Q: How does a small helical binder grip a surface where greasy methionine, leucine and aromatic side chains lie among arginines, lysines and aspartates? That is the problem posed by this site on gluconokinase from Pseudomonadota.

Target: MIVIIMGVAGSGKTTIGKQLAARLGCGFSDADEFHSEANKQKMARGIALDDEDRQPWLEAMRDAIKAQRKQGHDWVFACSALKRRYRQLLSGGDEQVMWVYLDGSEDLLLERLTKRAGHFFDPRLLRSQLQTLEAPREDEAIRVDITPSPEEIVETLMKRLSRAEASG

Starting minibinder, 74 residues: MFEAQVAEIRRLLDEGKVREARNALDDLIFSAEIVREVLLKGEDEDEESYVEEYARVLRAIEELLERLRELEAQ

The predicted pose of the binder on its target:
């Protein structure tokens, strides 16, 4: 079972992803692990990435997903994956890849980001992400409200993923 | 930081090229996300000028998004 957890900043992708992976007894990977050194250097020079720069990052993550699938491993990935095009490339029509969308209101997301100690936060990034977000359709992802605790969200996911896997 | 991309989006908006401006702005927002996640992790955040440059980019993005939405509503 491959699970990809998506959502905007502050939705809890990493926290939920790590806890879910622990419950499944499997590995966890964050999308930031797949950025190329070339893209990091370009960004460090103050040059934004375009589609050609972004494509190798998406392909590297897709290849990692395929590798875990081919080995029969359970694995959890976290990726914002805000555009439908990104999600289509990552799963490649593989119906055994399970998408989870962590859904939270802007007010809740701002509250959580504001309360994170020691982190740089600017609400403009969140607002920009929400305007870029192409929310997944109900048949594309398991949508989960983030209001409950992480432990409650993971318990809900364990039940929903077991049901979805049996149906597919 | 991203000054050339901001200027290009402004020019596209000035020329009424709404679809092209939207695409370029989405690319800029994606780049801003990466800067936060990769370059502003908190390990190297003691560079106040780098954080200030980032804040300037986010303000520009907000302004460009406002202009873009107004044109898209016409």
């Amino acid at each position: 079972m491959i699970v990809i957890i998506m959502g905007v900043a502050g939705s809890g992708k990493t926290t939920i992803g790590k806890q879910l992976a622990a419950r499944l007894g499997c590995g966890f990977s964050d999308a930031d692990e797949f950025h190329s050194e070339a893209n990091k250097q370009k960004m460090a020079r103050g040059i934004a990435l375009d589609d050609e720069d972004r494509q190798p990052w998406l392909e590297a993550m897709r290849d990692a997903i395929k590798a875990q699938r081919k080995q029969g491993h359970d694995w959890v990935f976290a990726c914002s994956a805000l555009k439908r095009r990104y999600r289509q490339l990552l799963s490649g029509g593989d119906e055994q890849v399970m998408w989870v969308y962590l859904d939270g209101s802007e007010d809740l997301l701002l509250e959580r980001l504001t309360k994170r100690a020691g982190h740089f936060f600017d609400p403009r990034l969140l607002r920009s992400q929400l305007q870029t977000l192409e929310a997944p359709r109900e048949d594309e992802a398991i949508r989960v409200d983030i209001t409950p605790s992480p432990e409650e969200i993971v318990e809900t996911l364990m039940k929903r993923l077991s049901r979805a896997e049996a149906s597919g | 930081m991203f000054e050339a991309q901001v200027a290009e989006i402004r020019r596209l908006l000035d020329e009424g090229k709404v679809r092209e401006a939207r695409n370029a702005l989405d690319d800029l927002i994606f780049s801003a996300e990466i800067v936060r996640e990769v370059l502003l992790k908190g390990e190297d955040e003691d560079e106040e000028s780098y954080v200030e440059e980032y804040a300037r980019v986010l303000r520009a993005i907000e302004e460009l998004l406002e202009r873009l939405r107004e044109l898209e509503a016409q």

A: It has to cover the nonpolar patches while giving nearby charges a partner or access to water. The binder's second and third helices make most of the starting interface. Every structure and outcome here is computed from modeled complexes, not measured.

Q: What does mutating the binder with p.Phe2Tyr/p.Phe30Met/p.Leu58Met do?

A: This mutant is predicted to bind worse. In the starting design, loop residue Phe2 lies against target Met43 and Gly46 to Ala48, Phe30 against target Arg54 and Trp57, and Leu58 against target Asp122, Arg124 and Leu125. The mutant cannot be placed reliably, so its contacts are unknown.

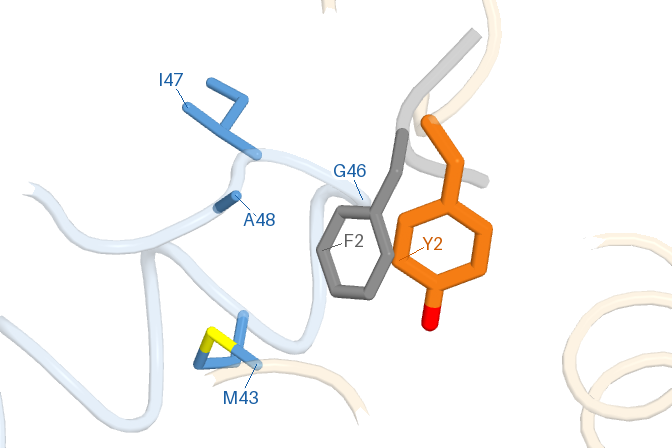
p.Phe2Tyr, laid onto the earlier pose near target Met43 and Gly46 to Ala48, with old side chains gray, new ones orange and target residues blue. Dashes in these pictures mark polar contacts in a single prediction; only those that persist from model to model count as bonds in the text.

Q: And p.Phe30Met/p.Leu58Glu/p.Leu65Phe?

A: It underperforms in silico, also without a trustworthy pose. Binder Leu65 normally touches target Ser128 and Gln131. Losing the ring at 30 or putting an acid near target Asp122 could be costly, but neither is tested alone.

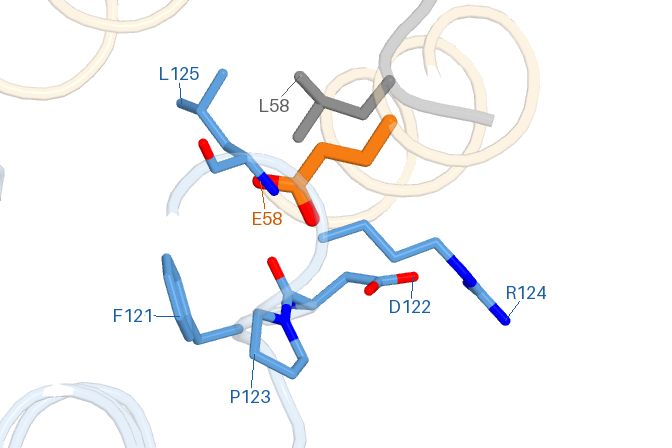
p.Leu58Glu beside target Asp122, Arg124 and Leu125.

Q: What about p.Arg36Ser/p.Glu43Leu/p.Leu65Phe?

A: This is predicted to improve binding greatly, and becomes the running best. Binder Arg36 hydrogen-bonds to the target's Phe120 backbone but sits close to target Arg116. Serine removes that pairing of positive charges and makes a backbone hydrogen bond with target His119. Phe65 keeps leucine's partners, and loop position 43 has no lasting contact either way. Relieved repulsion is plausible, though the three mutations share the credit.

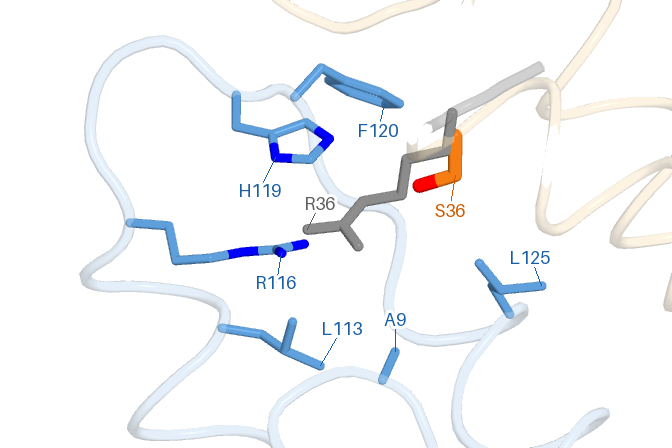
p.Arg36Ser near target Arg116, His119, Phe120 and Leu125.

Q: How does p.Leu40Phe/p.Tyr50Lys compare?

A: It ranks worse than the running best. Binder position 40, in helix 2, meets target Phe120 with either side chain. In helix 3, Tyr50 rests on target Ala44 and hydrogen-bonds to the target's Met43 backbone, whereas lysine holds neither contact, which may explain the decline.

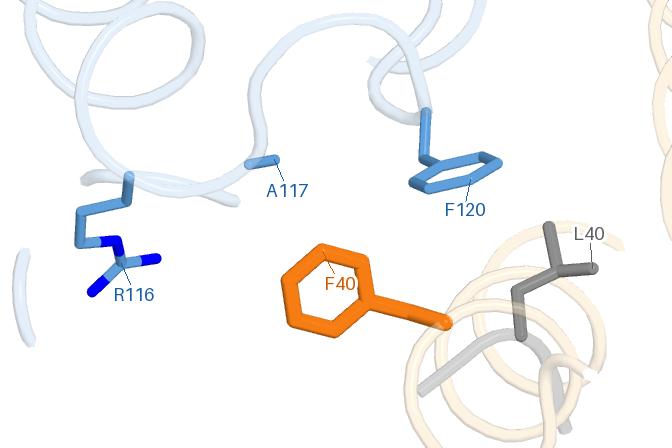
p.Leu40Phe near target Arg116, Ala117 and Phe120.

Q: What happens with p.Leu28Phe/p.Phe65Met?

A: The pair is computed to be strongly unfavorable, and no dependable pose emerges. Binder Leu28 only grazes target Ala48, so a ring there might disturb the binder's own packing. Methionine at 65 also gives up the flat face that covers target Ser128 and Gln131.

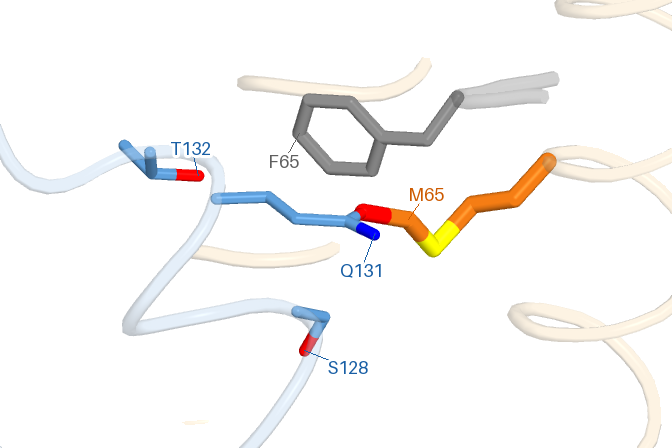
p.Phe65Met beside target Ser128, Gln131 and Thr132.

Q: And three tyrosines, p.Phe30Tyr/p.Leu39Tyr/p.Arg69Tyr?

A: They are predicted to impair binding severely. Binder Phe30 nestles among target His35, Arg54, Trp57 and Tyr86, while Tyr30 merely brushes target Ser80, suggesting that the pocket accommodates a hydroxyl poorly. Tyr69 loses arginine's hydrogen bond to target Gln131. Tyr39 keeps leucine's contacts and adds a bond to the target's Lys40 backbone, apparently without compensating.

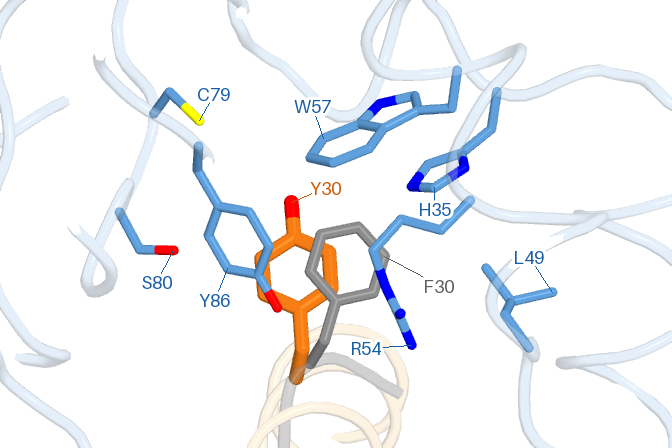
p.Phe30Tyr among target His35, Arg54, Trp57, Ser80 and Tyr86.

Q: What does p.Ile29Val do alone?

A: It is predicted to bind better and is carried forward. Both side chains sit on helix 2 against target Ser128 and Gln129, so the contacts do not explain the gain. Valine, one carbon smaller, may simply fit more comfortably.

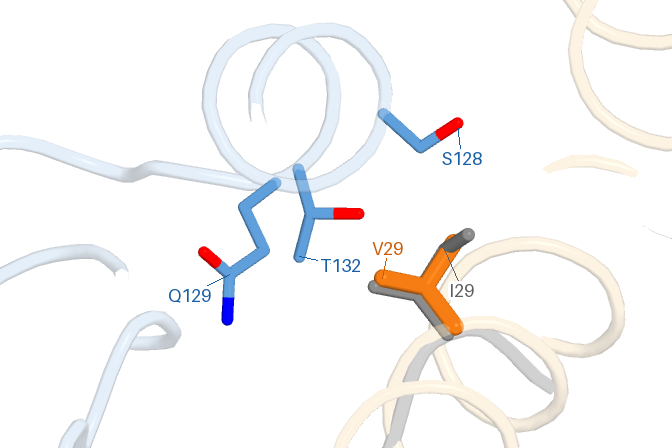
p.Ile29Val facing target Ser128, Gln129 and Thr132.

Q: What about p.Asn23Asp/p.Ile34Gln/p.Ala55Ser?

A: It ranks about level, so the running best stays. Binder Gln34 keeps isoleucine's contacts with target His35 and Met43 and hydrogen-bonds to the histidine. Ser55 bonds to target Asp122, which alanine hardly reaches, while Asp23 loses asparagine's faint touch on target Lys83. The new hydrogen bonds may only repay the cost of shedding water.

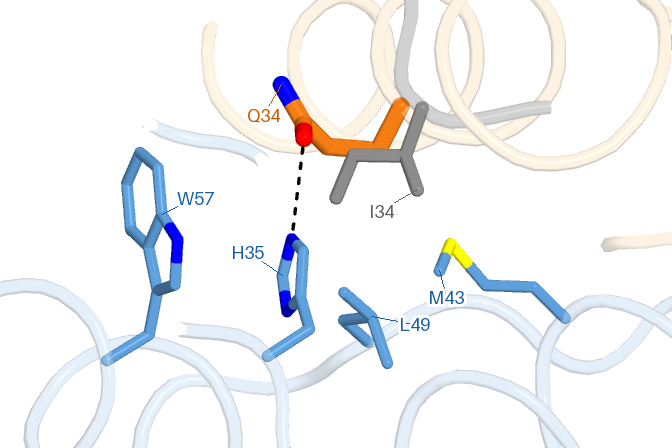
p.Ile34Gln among target His35, Met43, Leu49 and Trp57.

Q: How does p.Asp26Thr/p.Val38Thr/p.Glu62Gln fare?

A: It ranks far worse. Binder Asp26 forms a salt bridge with target Lys83, and Glu62 with target Arg124 and Arg127. The neutral replacements stay in contact but lose those bridges, although Gln62 hydrogen-bonds to target Ser128 and Gln131. Thr38 loses valine's hold on target Asp32 and Lys40. The basic target residues probably prefer charged partners.

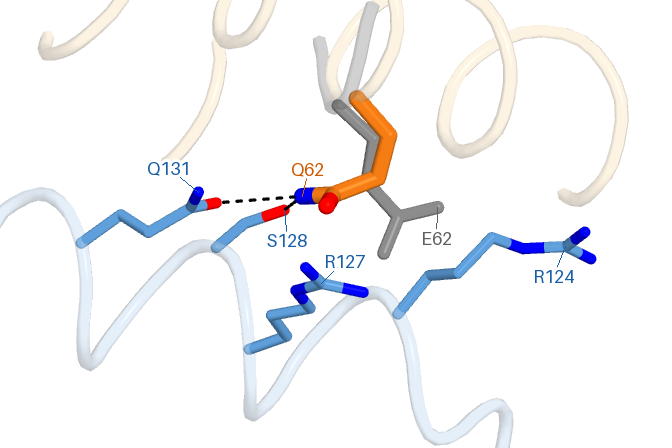
p.Glu62Gln near target Arg124, Arg127, Ser128 and Gln131.

Q: And p.Asn23Asp/p.Val35Met?

A: Binding is predicted to be worse. Binder Asp23 now bridges to target Lys83, and Met35 reaches target Met43 where valine has no steady partner. However, the binder's N-terminal region loses contacts with target Gly46 and Ala48, perhaps because the longer methionine displaces it.

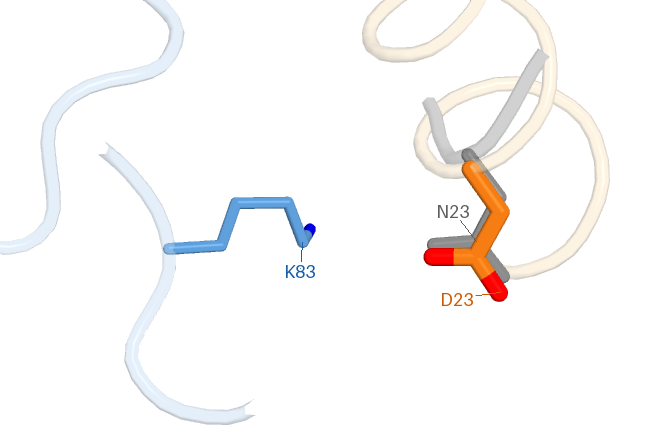
p.Asn23Asp beside target Lys83.

Q: What does p.Gln5Glu change?

A: It is computed to be roughly neutral and is not kept. On helix 1, either side chain lies against target Ala48 and hydrogen-bonds to its backbone, a role that seems indifferent to the added charge.

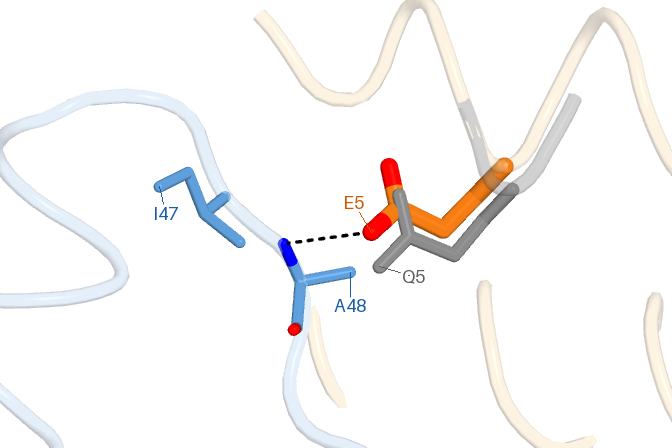
p.Gln5Glu beside target Ile47 and Ala48.

Q: What about p.Ala55Ser/p.Leu58Met?

A: This pair outperforms the running best in silico and replaces it. Binder Met58 keeps leucine's partners, target Asp122, Arg124 and Leu125, while Ser55 only skims the surface and binder Tyr54 gains contact with target Asp122. Flexible methionine may settle better here, but it also appears in the first, lower-ranked mutant, so accompanying mutations matter.

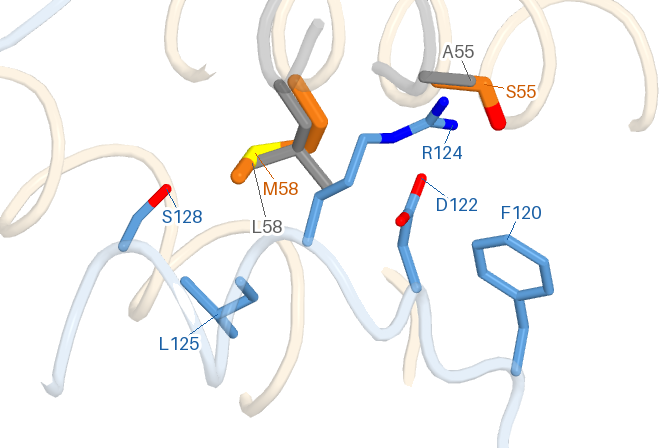
p.Leu58Met and p.Ala55Ser near target Phe120, Asp122, Arg124 and Leu125.

Q: And p.Arg22Tyr/p.Asn23Thr/p.Phe65Met?

A: The mutant is predicted to bind far worse, with no credible pose. It removes binder Arg22, which hydrogen-bonds to the target's Gln131 backbone, and Asn23, which scarcely meets target Lys83. Both mutants containing Met65 fall steeply, hinting that the ring matters without isolating it.

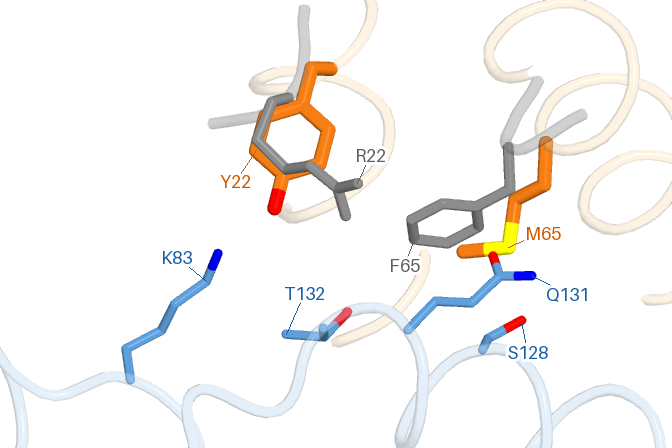
p.Phe65Met and p.Arg22Tyr near target Lys83, Ser128, Gln131 and Thr132.

Q: How does p.Asn23Asp/p.Ser31Met/p.Leu40Glu do?

A: It is computed to be favorable and becomes the running best. Binder Asp23 bridges to target Lys83, and Glu40 trades leucine's contact with target Phe120 for a hydrogen bond to target His119. Met31 gives up serine's bond to the target's Leu49 backbone and lightly touches target Met43, Leu49 and Trp57. Binder Phe30 and Ile34 gain nonpolar contacts as Phe2 loses its grip. Asp23 also occurs in level and worse mutants, so it cannot simply take the credit.

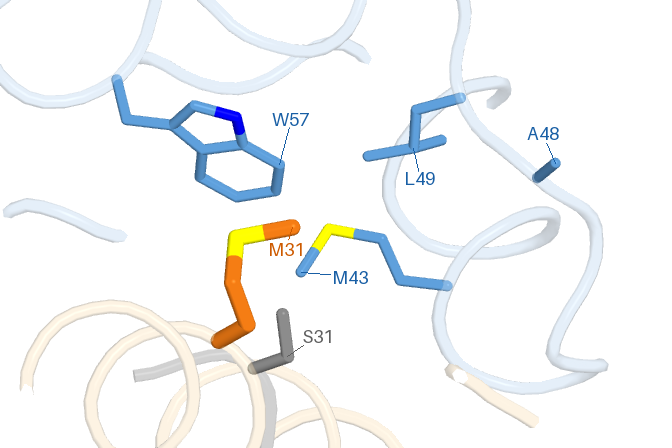
p.Ser31Met near target Met43, Ala48, Leu49 and Trp57.

Q: What happens with p.Asp23Asn/p.Ser36Glu/p.Met58Ala?

A: It underperforms badly in silico. Binder Asn23 loses the bridge to target Lys83, and Ala58 is too short to keep methionine's packing around target Leu125. Glu36 engages target Phe120 and Leu125 more than serine does and bonds to the target's Asp122 backbone, but may pay for burying its charge.

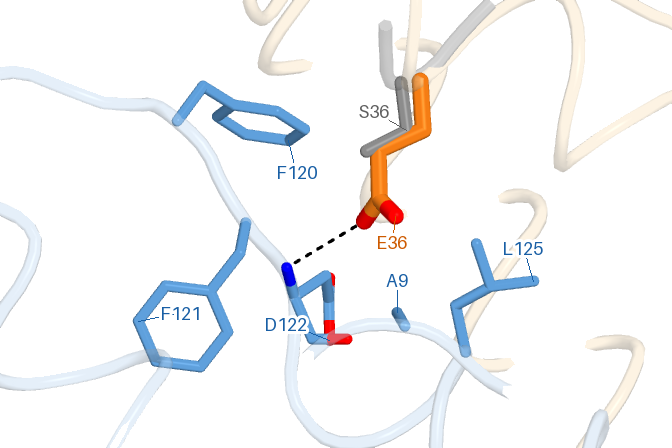
p.Ser36Glu near target Phe120, Asp122 and Leu125.

Q: And p.Ile34Gln/p.Val35Met/p.Lys41Arg?

A: A large loss of binding is predicted. Binder Gln34 hydrogen-bonds to target His35 but loses isoleucine's contact with target Trp57. Met35 leaves target Met43, which valine now touches, and only grazes target Gly46. Arg41 preserves lysine's bridge to target Asp32, so disrupted nonpolar packing is the likelier cause.

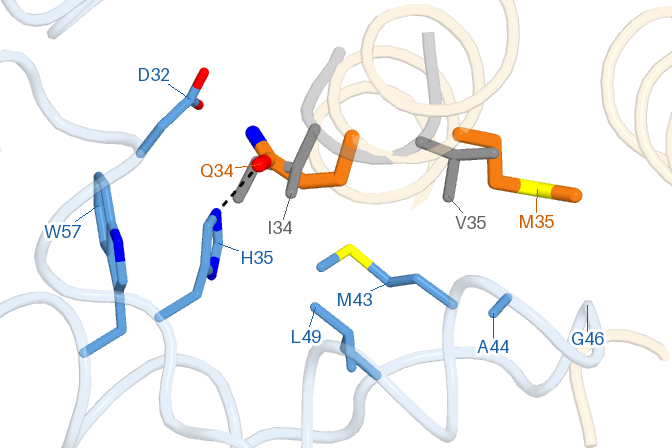
p.Ile34Gln and p.Val35Met near target His35, Met43, Gly46 and Trp57.

Q: What about p.Ile34Gln/p.Val35Met/p.Tyr54Phe?

A: It ranks worse. Binder Phe54 keeps tyrosine's contacts with target Phe120 and Asp122. Gln34 bonds to target His35 but loses target Met43 and Trp57, while Met35 shifts from target Met43 to Ala48. Every mutant with Met35 declines, whereas Gln34 without it appears in a level one, casting more suspicion on the methionine.

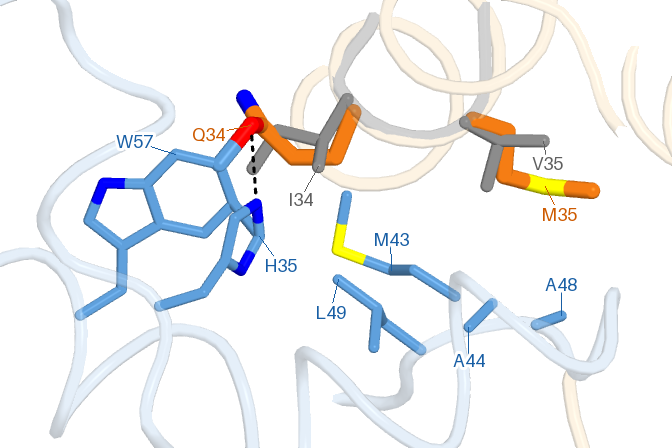
p.Ile34Gln and p.Val35Met near target His35, Met43, Ala48 and Trp57.

Q: Which design is best overall?

A: The one carrying p.Asn23Asp/p.Ile29Val/p.Ser31Met/p.Arg36Ser/p.Leu40Glu/p.Glu43Leu/p.Ala55Ser/p.Leu58Met/p.Leu65Phe. It is predicted to bind far better than the start, with a confidently modeled interface.

Final sequence: MFEAQVAEIRRLLDEGKVREARDALDDLVFMAEIVSEVLEKGLDEDEESYVEEYSRVMRAIEELFERLRELEAQ

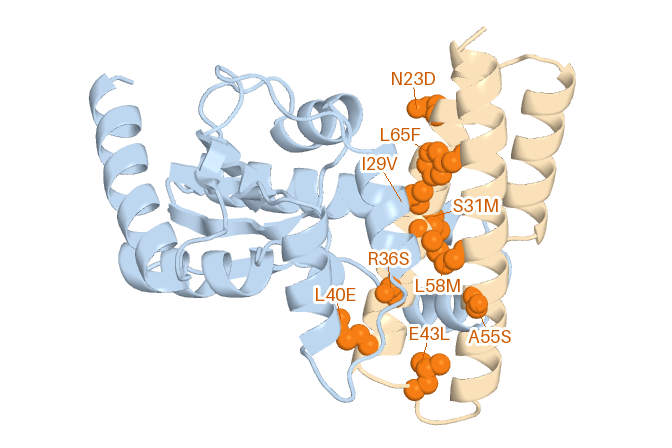
The whole final complex, with the target pale blue, the binder pale orange and side chains that differ from the start as orange spheres.

Q: What does this target want from a binder?

A: The predictions favor a nonpolar center on helix 2: Phe30 and Ile34 against target Trp57, compact Val35 against target Met43, and Val29 against target Ser128 and Gln129. On helix 3, they favor Tyr50 near target Ala44, a substantial nonpolar side chain at 58 over target Leu125, and phenylalanine at 65 over target Ser128 and Gln131.

Around that center, they favor acids at binder positions 23 and 26 for target Lys83 and at 62 for target Arg127, with a small, uncharged residue at 36. They disfavor replacing Phe30 or Phe65, lengthening Val35, shrinking Met58 to alanine and neutralizing the bridging acids. Only Val29 is a gain shown in isolation; the other preferences are inferred from combined mutations, in which extra hydrogen bonds often fail to offset lost packing or charge pairing.